# Side-chain replacements in a minibinder against TsaE

The target was the tRNA threonylcarbamoyladenosine biosynthesis protein TsaE from Candidatus Dependentiae.

Target sequence: MKTIIYSLDTLDAVVEEIYSLLNTSSVFTFSGNLGAGKTTFIKRLLLRCQVEGLVTSPTFTYVVNYTNKQGQSFYHYDLYRINQQAEFLRAGLDEFLYVPHSWSFIEWPEIIMPLLTQKACYITLEYHGEHERMLRYSFSTDINNI

Starting binder sequence: LMDEYIRLLIIAQNKYGIDLLKAIAKYNDEAQKEVLSEEELKRYNEVNAKLSAGEDVSDEDMEFLHEAYPRIDIRIIKKAIKEYKEENQ

Here is the predicted structure of the unmutated complex.
């Protein structure tokens, strides 16, 4: 597990670090309370990935797909209102996970974390005082954290 | 909470190779009753019913659910690890 404390001034440095992990994992979960900055972080990460088009939040489909000029696909999930694993599977939301040349950024992942059987990066965002955030991350394959 | 949940997910899946979907199917009802008080379980069921019916749910109730999910899964994973160790020792 790695811990990073950051402010708005240093947000881009943290985004760059998570961006560098895209070579290591294709699924990134973002846990944290409302207002912890998960959506803001993911939007900055998508911009760093040079995605084309307007960056929006998922609404009724639970997922939005973005592409960049390199042919890479990025899926931004918001699972806030999903309360059943079966709903996730019936909607076919799992079919975008672990697809070659694709990456998934998942807000509110708790109901589907047991479904993530392949390599994933687990990210938690929290307040750290008034002006800072604490980001922690670990890999699903990192047995040394145990 | 989340640090413990993540640690146990890693242990179950990668150290022991446990099928968490099977563990959830086996232990979910028992784990809910063990980790949620009677009042919490009633709220849990009511909020989930509202979501399934497409009704509005407050942010406070949504945060309650998202805190409850890892609490339940932690208990499920602990039961599954115990069962695995008993069967493989």
């Amino acid at each position: 597990m790695k811990t990073i404390i950051y402010s708005l001034d240093t947000l881009d440095a943290v985004v760059e670090e998570i961006y560098s992990l895209l070579n290591t994992s294709s699924v990134f979960t973002f846990s944290g309370n409302l207002g912890a900055g998960k959506t803001t972080f993911i939007k900055r990460l998508l911009l760093r990935c040079q995605v084309e088009g307007l960056v929006t939040s998922p609404t009724f489909t639970y997922v939005v797909n973005y592409t960049n000029k390199q042919g890479q696909s990025f899926y931004h999930y918001d699972l806030y209102r999903i309360n059943q694993q079966a709903e996730f599977l019936r909607a076919g939301l799992d079919e975008f996970l672990y697809v070659p040349h694709s990456w998934s950024f998942i807000e509110w992942p708790e109901i589907i974390m047991p479904l993530l059987t392949q390599k994933a990066c687990y990210i938690t965002l929290e307040y750290h005082g008034e002006h800072e955030r604490m980001l922690r991350y670990s890999f699903s394959t990192d047995i040394n954290n145990i | 909470l989340m640090d413990e949940y993540i640690r146990l997910l890693i242990i179950a899946q990668n150290k022991y190779g446990i099928d968490l979907l099977k563990a959830i199917a086996k232990y979910n009802d028992e784990a809910q009753k063990e980790v949620l008080s009677e009042e919490e379980l009633k709220r849990y069921n009511e909020v989930n019913a509202k979501l399934s019916a497409g009704e509005d749910v407050s942010d406070e109730d949504m945060e309650f659910l998202h805190e409850a999910y890892p609490r339940i899964d932690i208990r499920i994973i602990k039961k599954a690890i115990k069962e695995y160790k008993e069967e493989n020792q």

All structures and binding effects described here were predicted by computation, and none was measured.

## Helices 1 and 4 of the binder

The starting design served as the first parent, meaning the best design so far, from which each candidate was made. The first candidate had valine in place of Ile72, a helix 4 residue with no lasting target contact. Relative to the parent, this was predicted to be highly detrimental to binding, and it was dropped. Val72 also stayed clear of the target, so the contacts did not explain the loss.

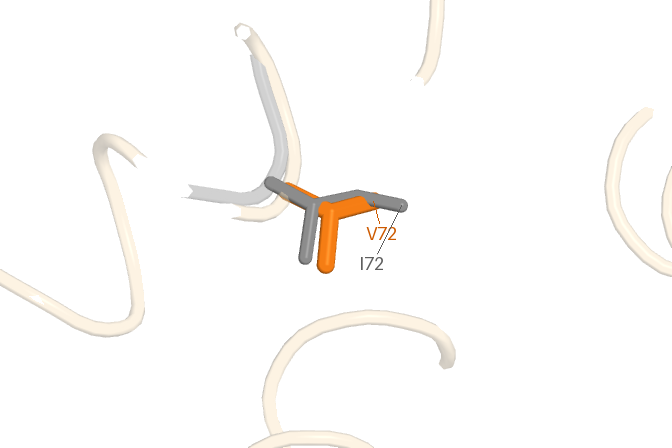
Valine in place of Ile72, with no target residue near enough to draw; close-ups show old side chains in gray, new ones in orange and target residues in blue. These views use one predicted model apiece and draw its polar contacts as dashes; the discussion ignores those that don't recur across predictions.

The next candidate combined proline in place of Ile6 with isoleucine in place of both Leu9 and Pro70. Ile6 had rested against target Tyr122, Leu9 against target Met113 and Pro114, and Pro70 against target Glu110. The complex was predicted to form far less readily, and the parent stayed. No reliable binding arrangement emerged. Proline lacks the backbone hydrogen that a helix uses and may have distorted helix 1, although its effect was not isolated.

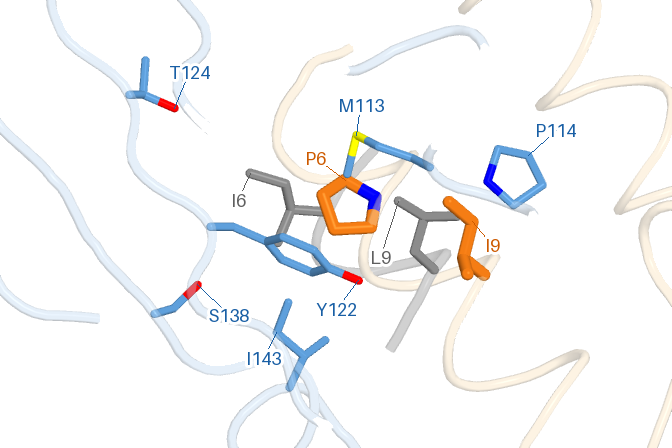
Proline in place of Ile6 and isoleucine in place of Leu9, near target Met113, Pro114 and Tyr122.

Tryptophan in place of Leu9 changed only the side chain lying against target Met113 and Pro114. It lost heavily to the parent in predicted binding and was discarded. The binder could not be placed with confidence. Both residues are hydrophobic, so the likely difficulty was fitting a broad indole ring into a space suited to leucine.

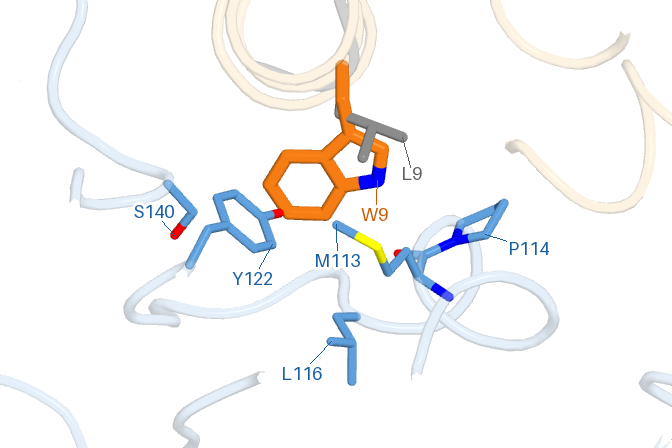
Tryptophan in place of Leu9, overlaid on the parent's pose beside target Met113, Pro114 and Tyr122.

On helix 4, tyrosine in place of Glu63 altered a residue that touched target Leu34 and hydrogen-bonded to its backbone. This binder was predicted to underperform the parent by a wide margin and was not kept. Its position on the target was uncertain. A rigid ring probably could not reproduce the flexible glutamate's approach to that loop.

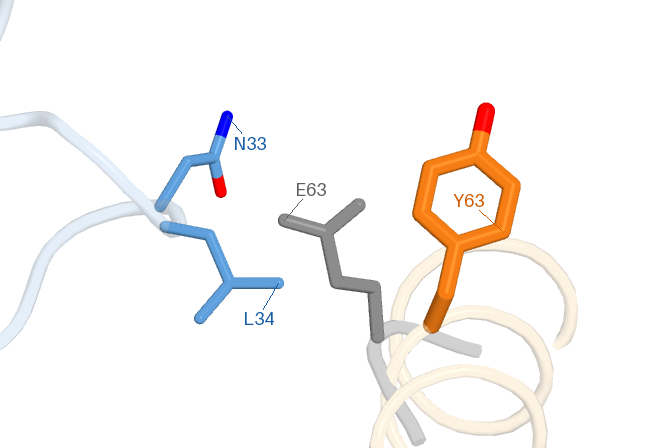
Tyrosine in place of Glu63, overlaid on the parent's pose beside target Asn33 and Leu34.

Tyrosine went next in place of Asp3, which had touched target Met1 and formed a salt bridge with target Arg136. The replacement was computed to be strongly affinity-lowering, so aspartate remained. Tyr3 still touched both partners and even hydrogen-bonded to the arginine. The result suggested that charge pairing mattered here and that a neutral hydrogen bond was a poor substitute.

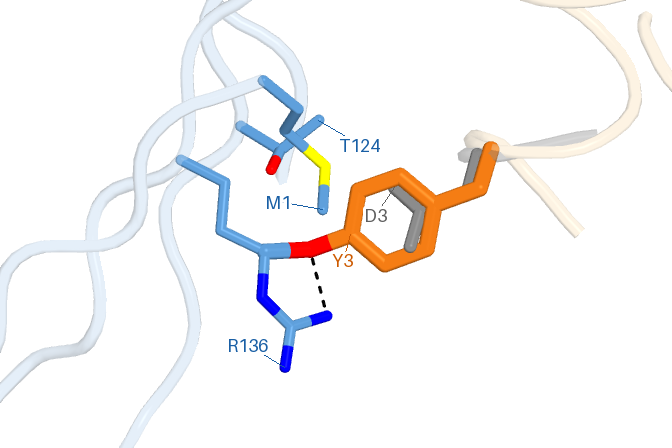
Tyrosine in place of Asp3, with target Met1, Thr124 and Arg136.

## Around the target's Tyr80 loop, Glu110 and C-terminal tail

One candidate carried serine in place of His66, arginine in place of Tyr69 and isoleucine in place of Pro70. His66 had lain against target Tyr80 and Trp108, hydrogen-bonding to the former's backbone and to target Glu110. Tyr69 and Pro70 had also touched that glutamate, and Tyr69 reached target Ile111. The predicted outcome was a loss of affinity, and the parent stood.

Ser66 kept only the tryptophan contact, Arg69 met target Asn83 and Ile111, and Ile70 still met the glutamate. Target Asn83 gained a hydrogen bond from binder Ser52 but lost one from Asn48 and its contact with Leu51, while binder Met2 left target Met113. Serine was probably too short to span the histidine's partners, though any of the replacements could have contributed.

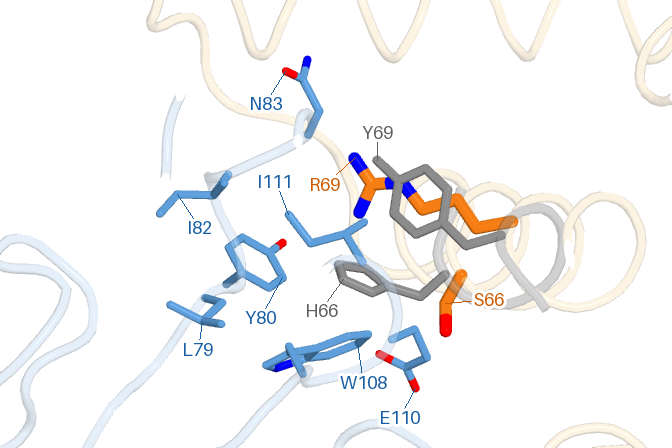
Arginine in place of Tyr69 and serine in place of His66, near target Tyr80, Asn83, Trp108, Glu110 and Ile111.

On helix 3, arginine was tried in place of Asn48, which had hydrogen-bonded to target Asn83 through both side chain and backbone. It roughly tied with the parent in predicted binding and was not adopted. Arg48 still bonded to that asparagine, its side chain now reaching the backbone. Binder Lys15, Ser52 and Tyr69 gained contacts with target Ile143, Asn83 and Ile82, respectively, yet these brought no evident advantage.

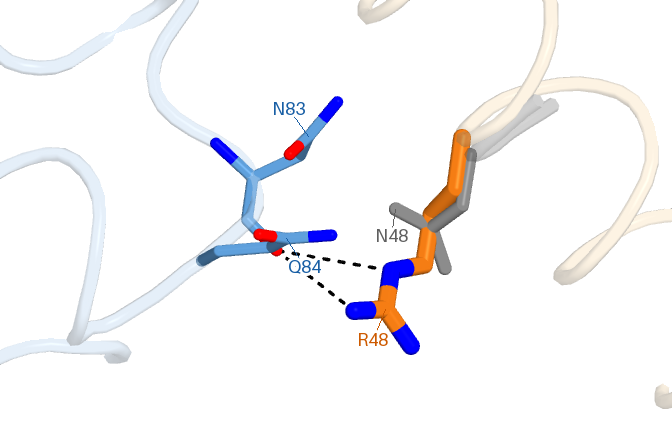
Arginine in place of Asn48, beside target Asn83 and Gln84.

Tyrosine in place of Ile11 changed a helix 1 residue that leaned on Ile146 at the target's C-terminus. The modelled binder fell far short of the parent and was set aside. With no dependable arrangement of the complex, the cause remained unclear, although a stiff aromatic ring may have fitted poorly beside the tail.

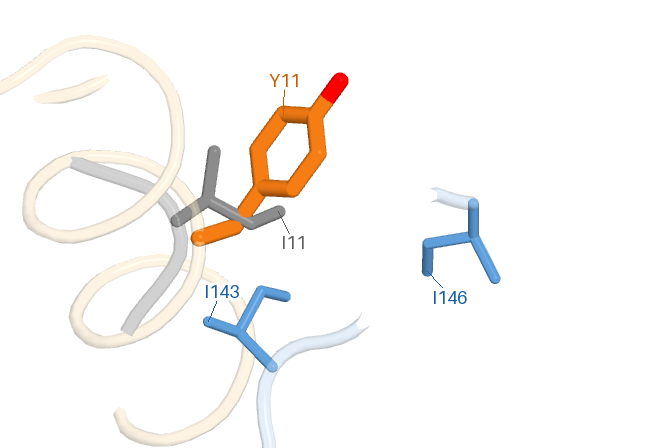
Tyrosine in place of Ile11, near target Ile143 and Ile146.

Another candidate had tyrosine in place of Ile6, tryptophan in place of Asp59 and arginine in place of Pro70. Ile6 and Pro70 had touched target Tyr122 and Glu110, respectively, while Asp59 had touched target Leu34 and hydrogen-bonded to target Tyr80. The set was predicted to be sharply affinity-lowering and was rejected. No trustworthy complex was obtained. Every replacement added bulk, so crowding was plausible, but it could not be traced to one position.

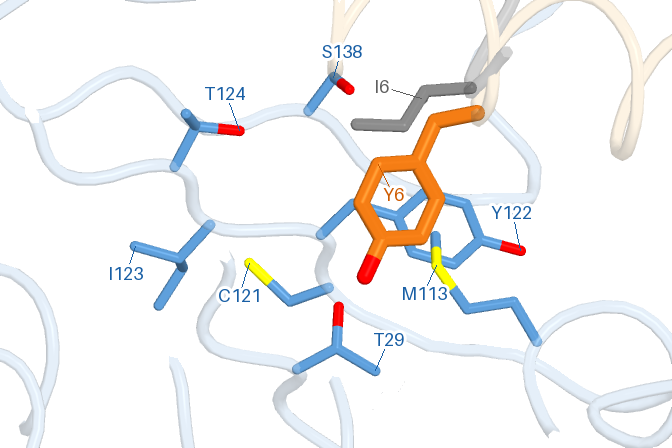
Tyrosine in place of Ile6, overlaid on the parent's pose near target Met113, Tyr122 and Thr124.

Helix 4 then received threonine in place of Pro70, valine in place of Ile72 and leucine in place of Asp73. Pro70 had rested on target Glu110, Ile72 had no stable target partner, and Asp73 had grazed target Glu110 and Pro114. The prediction was a gain of affinity, and this candidate became the parent.

Thr70 only brushed target Glu110, and Leu73 lightly met target Gln85, Glu110, Ile111 and Pro114. Binder Tyr5 settled against target Glu110, and Leu51 shifted from target Asn83 to Arg81. Binder Ile10 left target Tyr122, and Asn48 lost its backbone bond to target Asn83. Removing a negative charge near the glutamate may have helped, but no replacement could be credited individually. Val72, highly unfavorable alone, was carried forward with the others, suggesting that its effect depended on its neighbors.

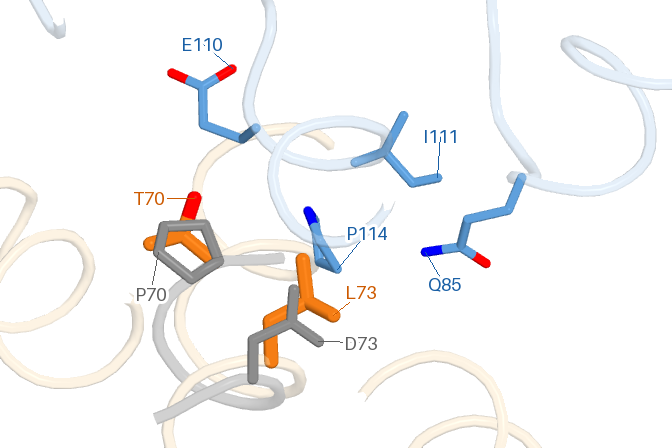
Leucine in place of Asp73 and threonine in place of Pro70, with target Gln85, Glu110, Ile111 and Pro114.

Farther along helix 4, valine in place of Ile76 shortened a side chain with no persistent target contact. The complex was expected to form about as readily as the new parent's, and isoleucine was retained. Val76 did not engage the target either, which probably explained the tolerance.

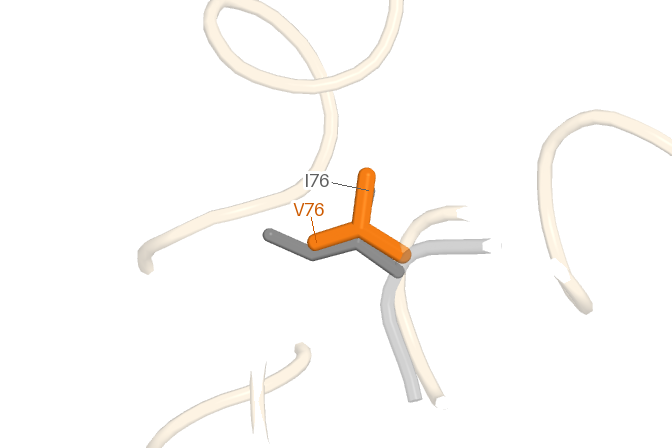
Valine in place of Ile76, with no target residue close enough to show.

Methionine in place of Gln13 came with aspartate in place of Leu51 and asparagine in place of His66. Gln13 had hydrogen-bonded to the backbone of target Pro114, and Leu51 had touched target Arg81. His66 had lain against target Tyr80 and Trp108, bonding to the tyrosine's backbone. The candidate lost badly on predicted binding and went no further. It had no well-defined placement. Disrupted bonds to the target backbone may have contributed, as may the new charge at position 51.

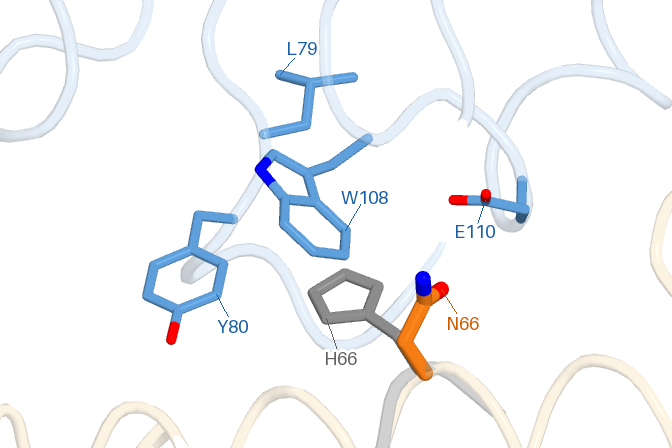
Asparagine in place of His66, overlaid on the parent's pose near target Tyr80, Trp108 and Glu110.

The next candidate had aspartate in place of Ser52, leucine in place of Tyr69 and glutamate in place of Lys85. Ser52 had skimmed target Asn83, Tyr69 had touched target Asn83 and Ile111, and Lys85 had no regular target partner. The binder was predicted to match the parent, which was kept. Asp52 grazed target Asn83 and Gln84, Leu69 held target Ile111, and Glu85 stayed free. Binder Leu51 returned from target Arg81 to Asn83. A nonaromatic hydrophobic residue thus seemed adequate at position 69, at least in this combination.

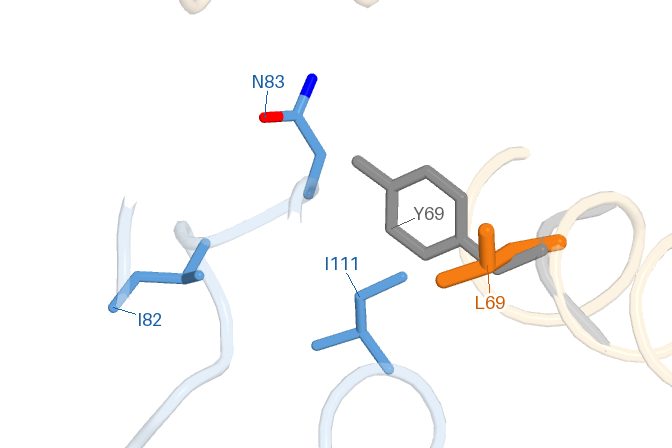
Leucine in place of Tyr69, with target Ile82, Asn83 and Ile111.

## The target's loops facing helices 1, 3 and 4

Tryptophan in place of Asn14 exchanged a small polar residue that had hydrogen-bonded to the backbone of target Ser140. The replacement was predicted to be affinity-enhancing, and this candidate became the parent.

Trp14 lay against target Thr117, Gln118 and Ser140 and hydrogen-bonded to target Tyr122, which also gained contacts with binder Leu9 and Ile10. Binder Gln13 now rested against target Pro114 instead of bonding to its backbone. The indole probably suited this site because it could cover a broad stretch of loop while still donating a hydrogen bond.

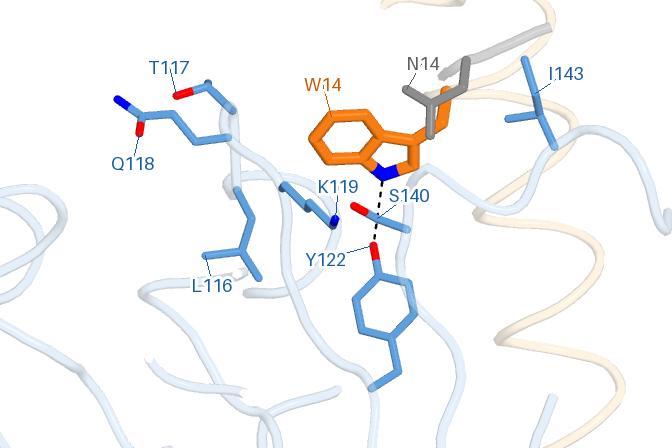
Tryptophan in place of Asn14, among target Thr117, Gln118, Tyr122 and Ser140.

Aspartate in place of Leu51, the residue resting on target Arg81, was then tested alone. A large loss of affinity was predicted, so leucine stayed. This happened even though Asp51 formed a salt bridge with the arginine. An exposed ion pair competes with water, and this one may not have repaid the loss of leucine's nonpolar contact.

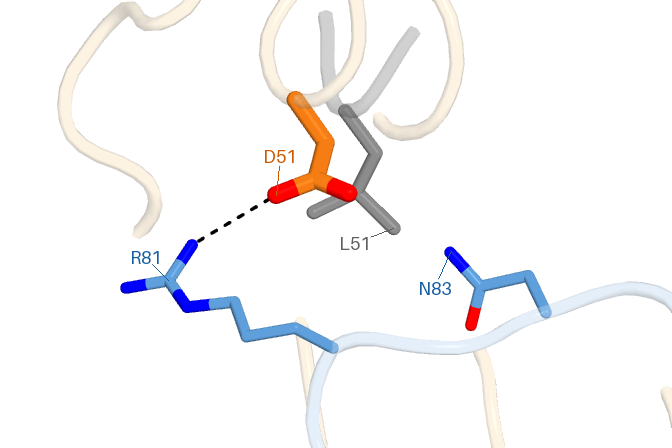
Aspartate in place of Leu51, beside target Arg81 and Asn83.

Arginine in place of Ile11 again changed the side chain against target Ile146. Relative to the parent, it was predicted to be neutral for binding and was not carried forward. Arg11 preserved the contact, and binder Lys15 gained a hydrogen bond to the same residue's backbone. Arginine's flexible hydrocarbon stem could apparently stand in for isoleucine where tyrosine's ring had not.

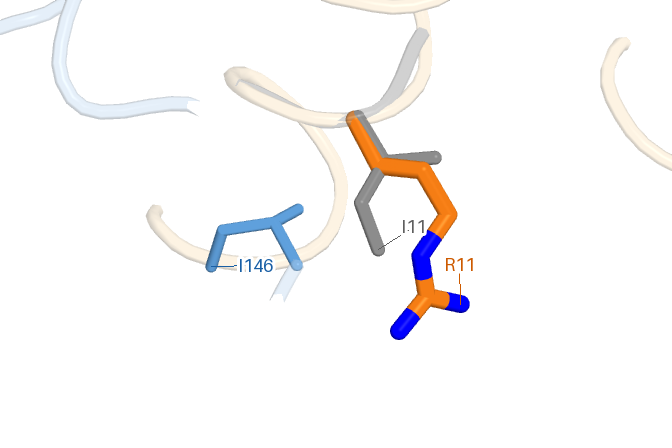
Arginine in place of Ile11, next to target Ile146.

Arginine was also tried in place of Gln13, which touched target Pro114 and hydrogen-bonded to the backbone of target Leu116. The modelled complex formed much less readily, and glutamine was retained. No convincing binding position was found. The longer, charged side chain probably could not fit where the neutral amide met the backbone.

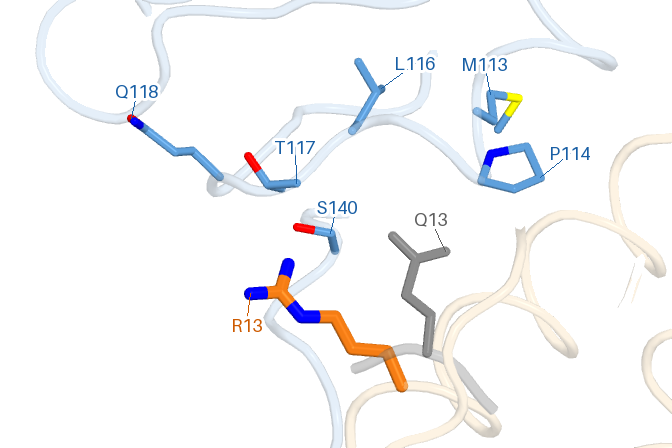
Arginine in place of Gln13, overlaid on the parent's pose near target Pro114, Leu116 and Thr117.

Another candidate combined tyrosine in place of both Leu51 and His66 with valine in place of Glu63. Leu51 had touched target Arg81, Glu63 target Leu34, and His66 target Tyr80 and Trp108, with the glutamate and histidine also bonding to the target backbone. It lost to the parent by a large predicted margin and was dropped. Its placement was unresolved. Valine's side chain cannot hydrogen-bond and the tyrosines may have crowded the loop, but these effects were not separated.

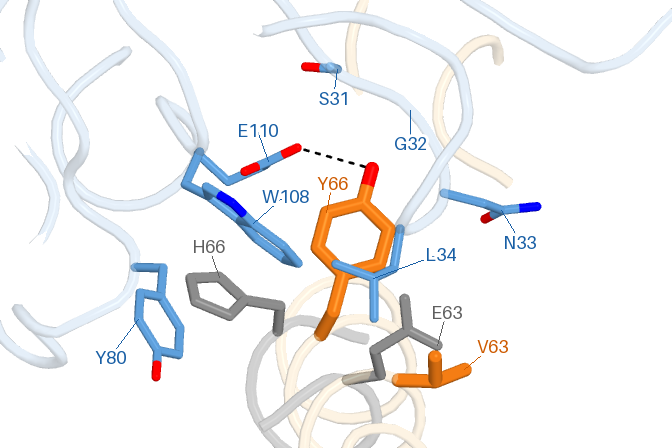
Tyrosine in place of His66 and valine in place of Glu63, overlaid on the parent's pose near target Leu34, Tyr80 and Trp108.

Asparagine in place of Leu9 altered a residue that now touched target Met113, Pro114 and Tyr122. This binder was predicted to underperform the parent greatly and was not kept. Asn9 retained only the methionine contact. Since asparagine is close to leucine in size, this result and the earlier tryptophan suggested that the site needed both nonpolar character and a close fit.

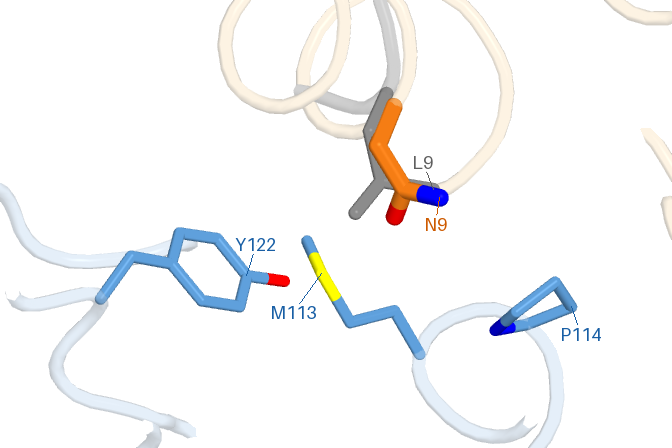
Asparagine in place of Leu9, with target Met113, Pro114 and Tyr122.

## The whole interface

The best design carried tryptophan in place of Asn14, threonine in place of Pro70, valine in place of Ile72 and leucine in place of Asp73. It was predicted to bind far better than the starting design, with a confidently modelled interface.

Final binder sequence: LMDEYIRLLIIAQWKYGIDLLKAIAKYNDEAQKEVLSEEELKRYNEVNAKLSAGEDVSDEDMEFLHEAYTRVLIRIIKKAIKEYKEENQ

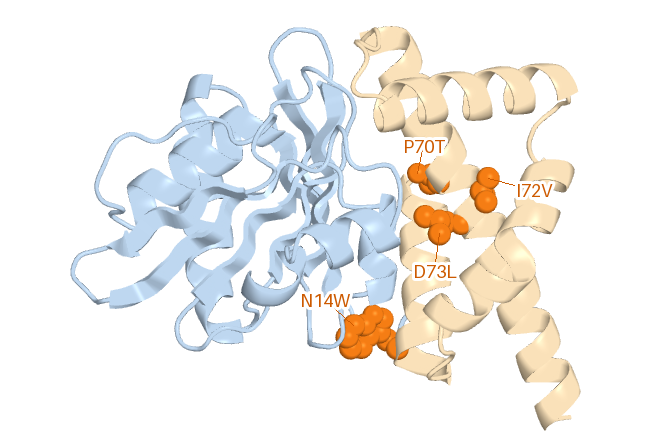
The final complex, with the target in pale blue, the binder in pale orange and side chains that differ from the start as orange spheres.

On helix 1, the predictions favored aliphatic residues, most clearly Leu9, against the target patch of Met113, Pro114 and Tyr122. They also favored an acid at position 3 for target Arg136, a neutral amide at 13 for the target backbone, and tryptophan at 14 for broad contact with a hydrogen bond. On helices 3 and 4, they favored nonpolar Leu51 by target Arg81, Glu63 at the backbone of target Leu34, and Thr70, Val72 and Leu73 as a set. Binder Asp59 and His66 supplied hydrogen bonds to target Tyr80 and seemed worth keeping, although neither was changed alone.

Binder positions 48 and 76 tolerated the replacements tried, as did 52, 69 and 85 together, and position 11 accepted arginine but not tyrosine. The predictions disfavored bulky or polar residues at 9, arginine at 13, tyrosine at 3 or 63, valine at 72 on its own, and trading the nonpolar contact at 51 for a salt bridge.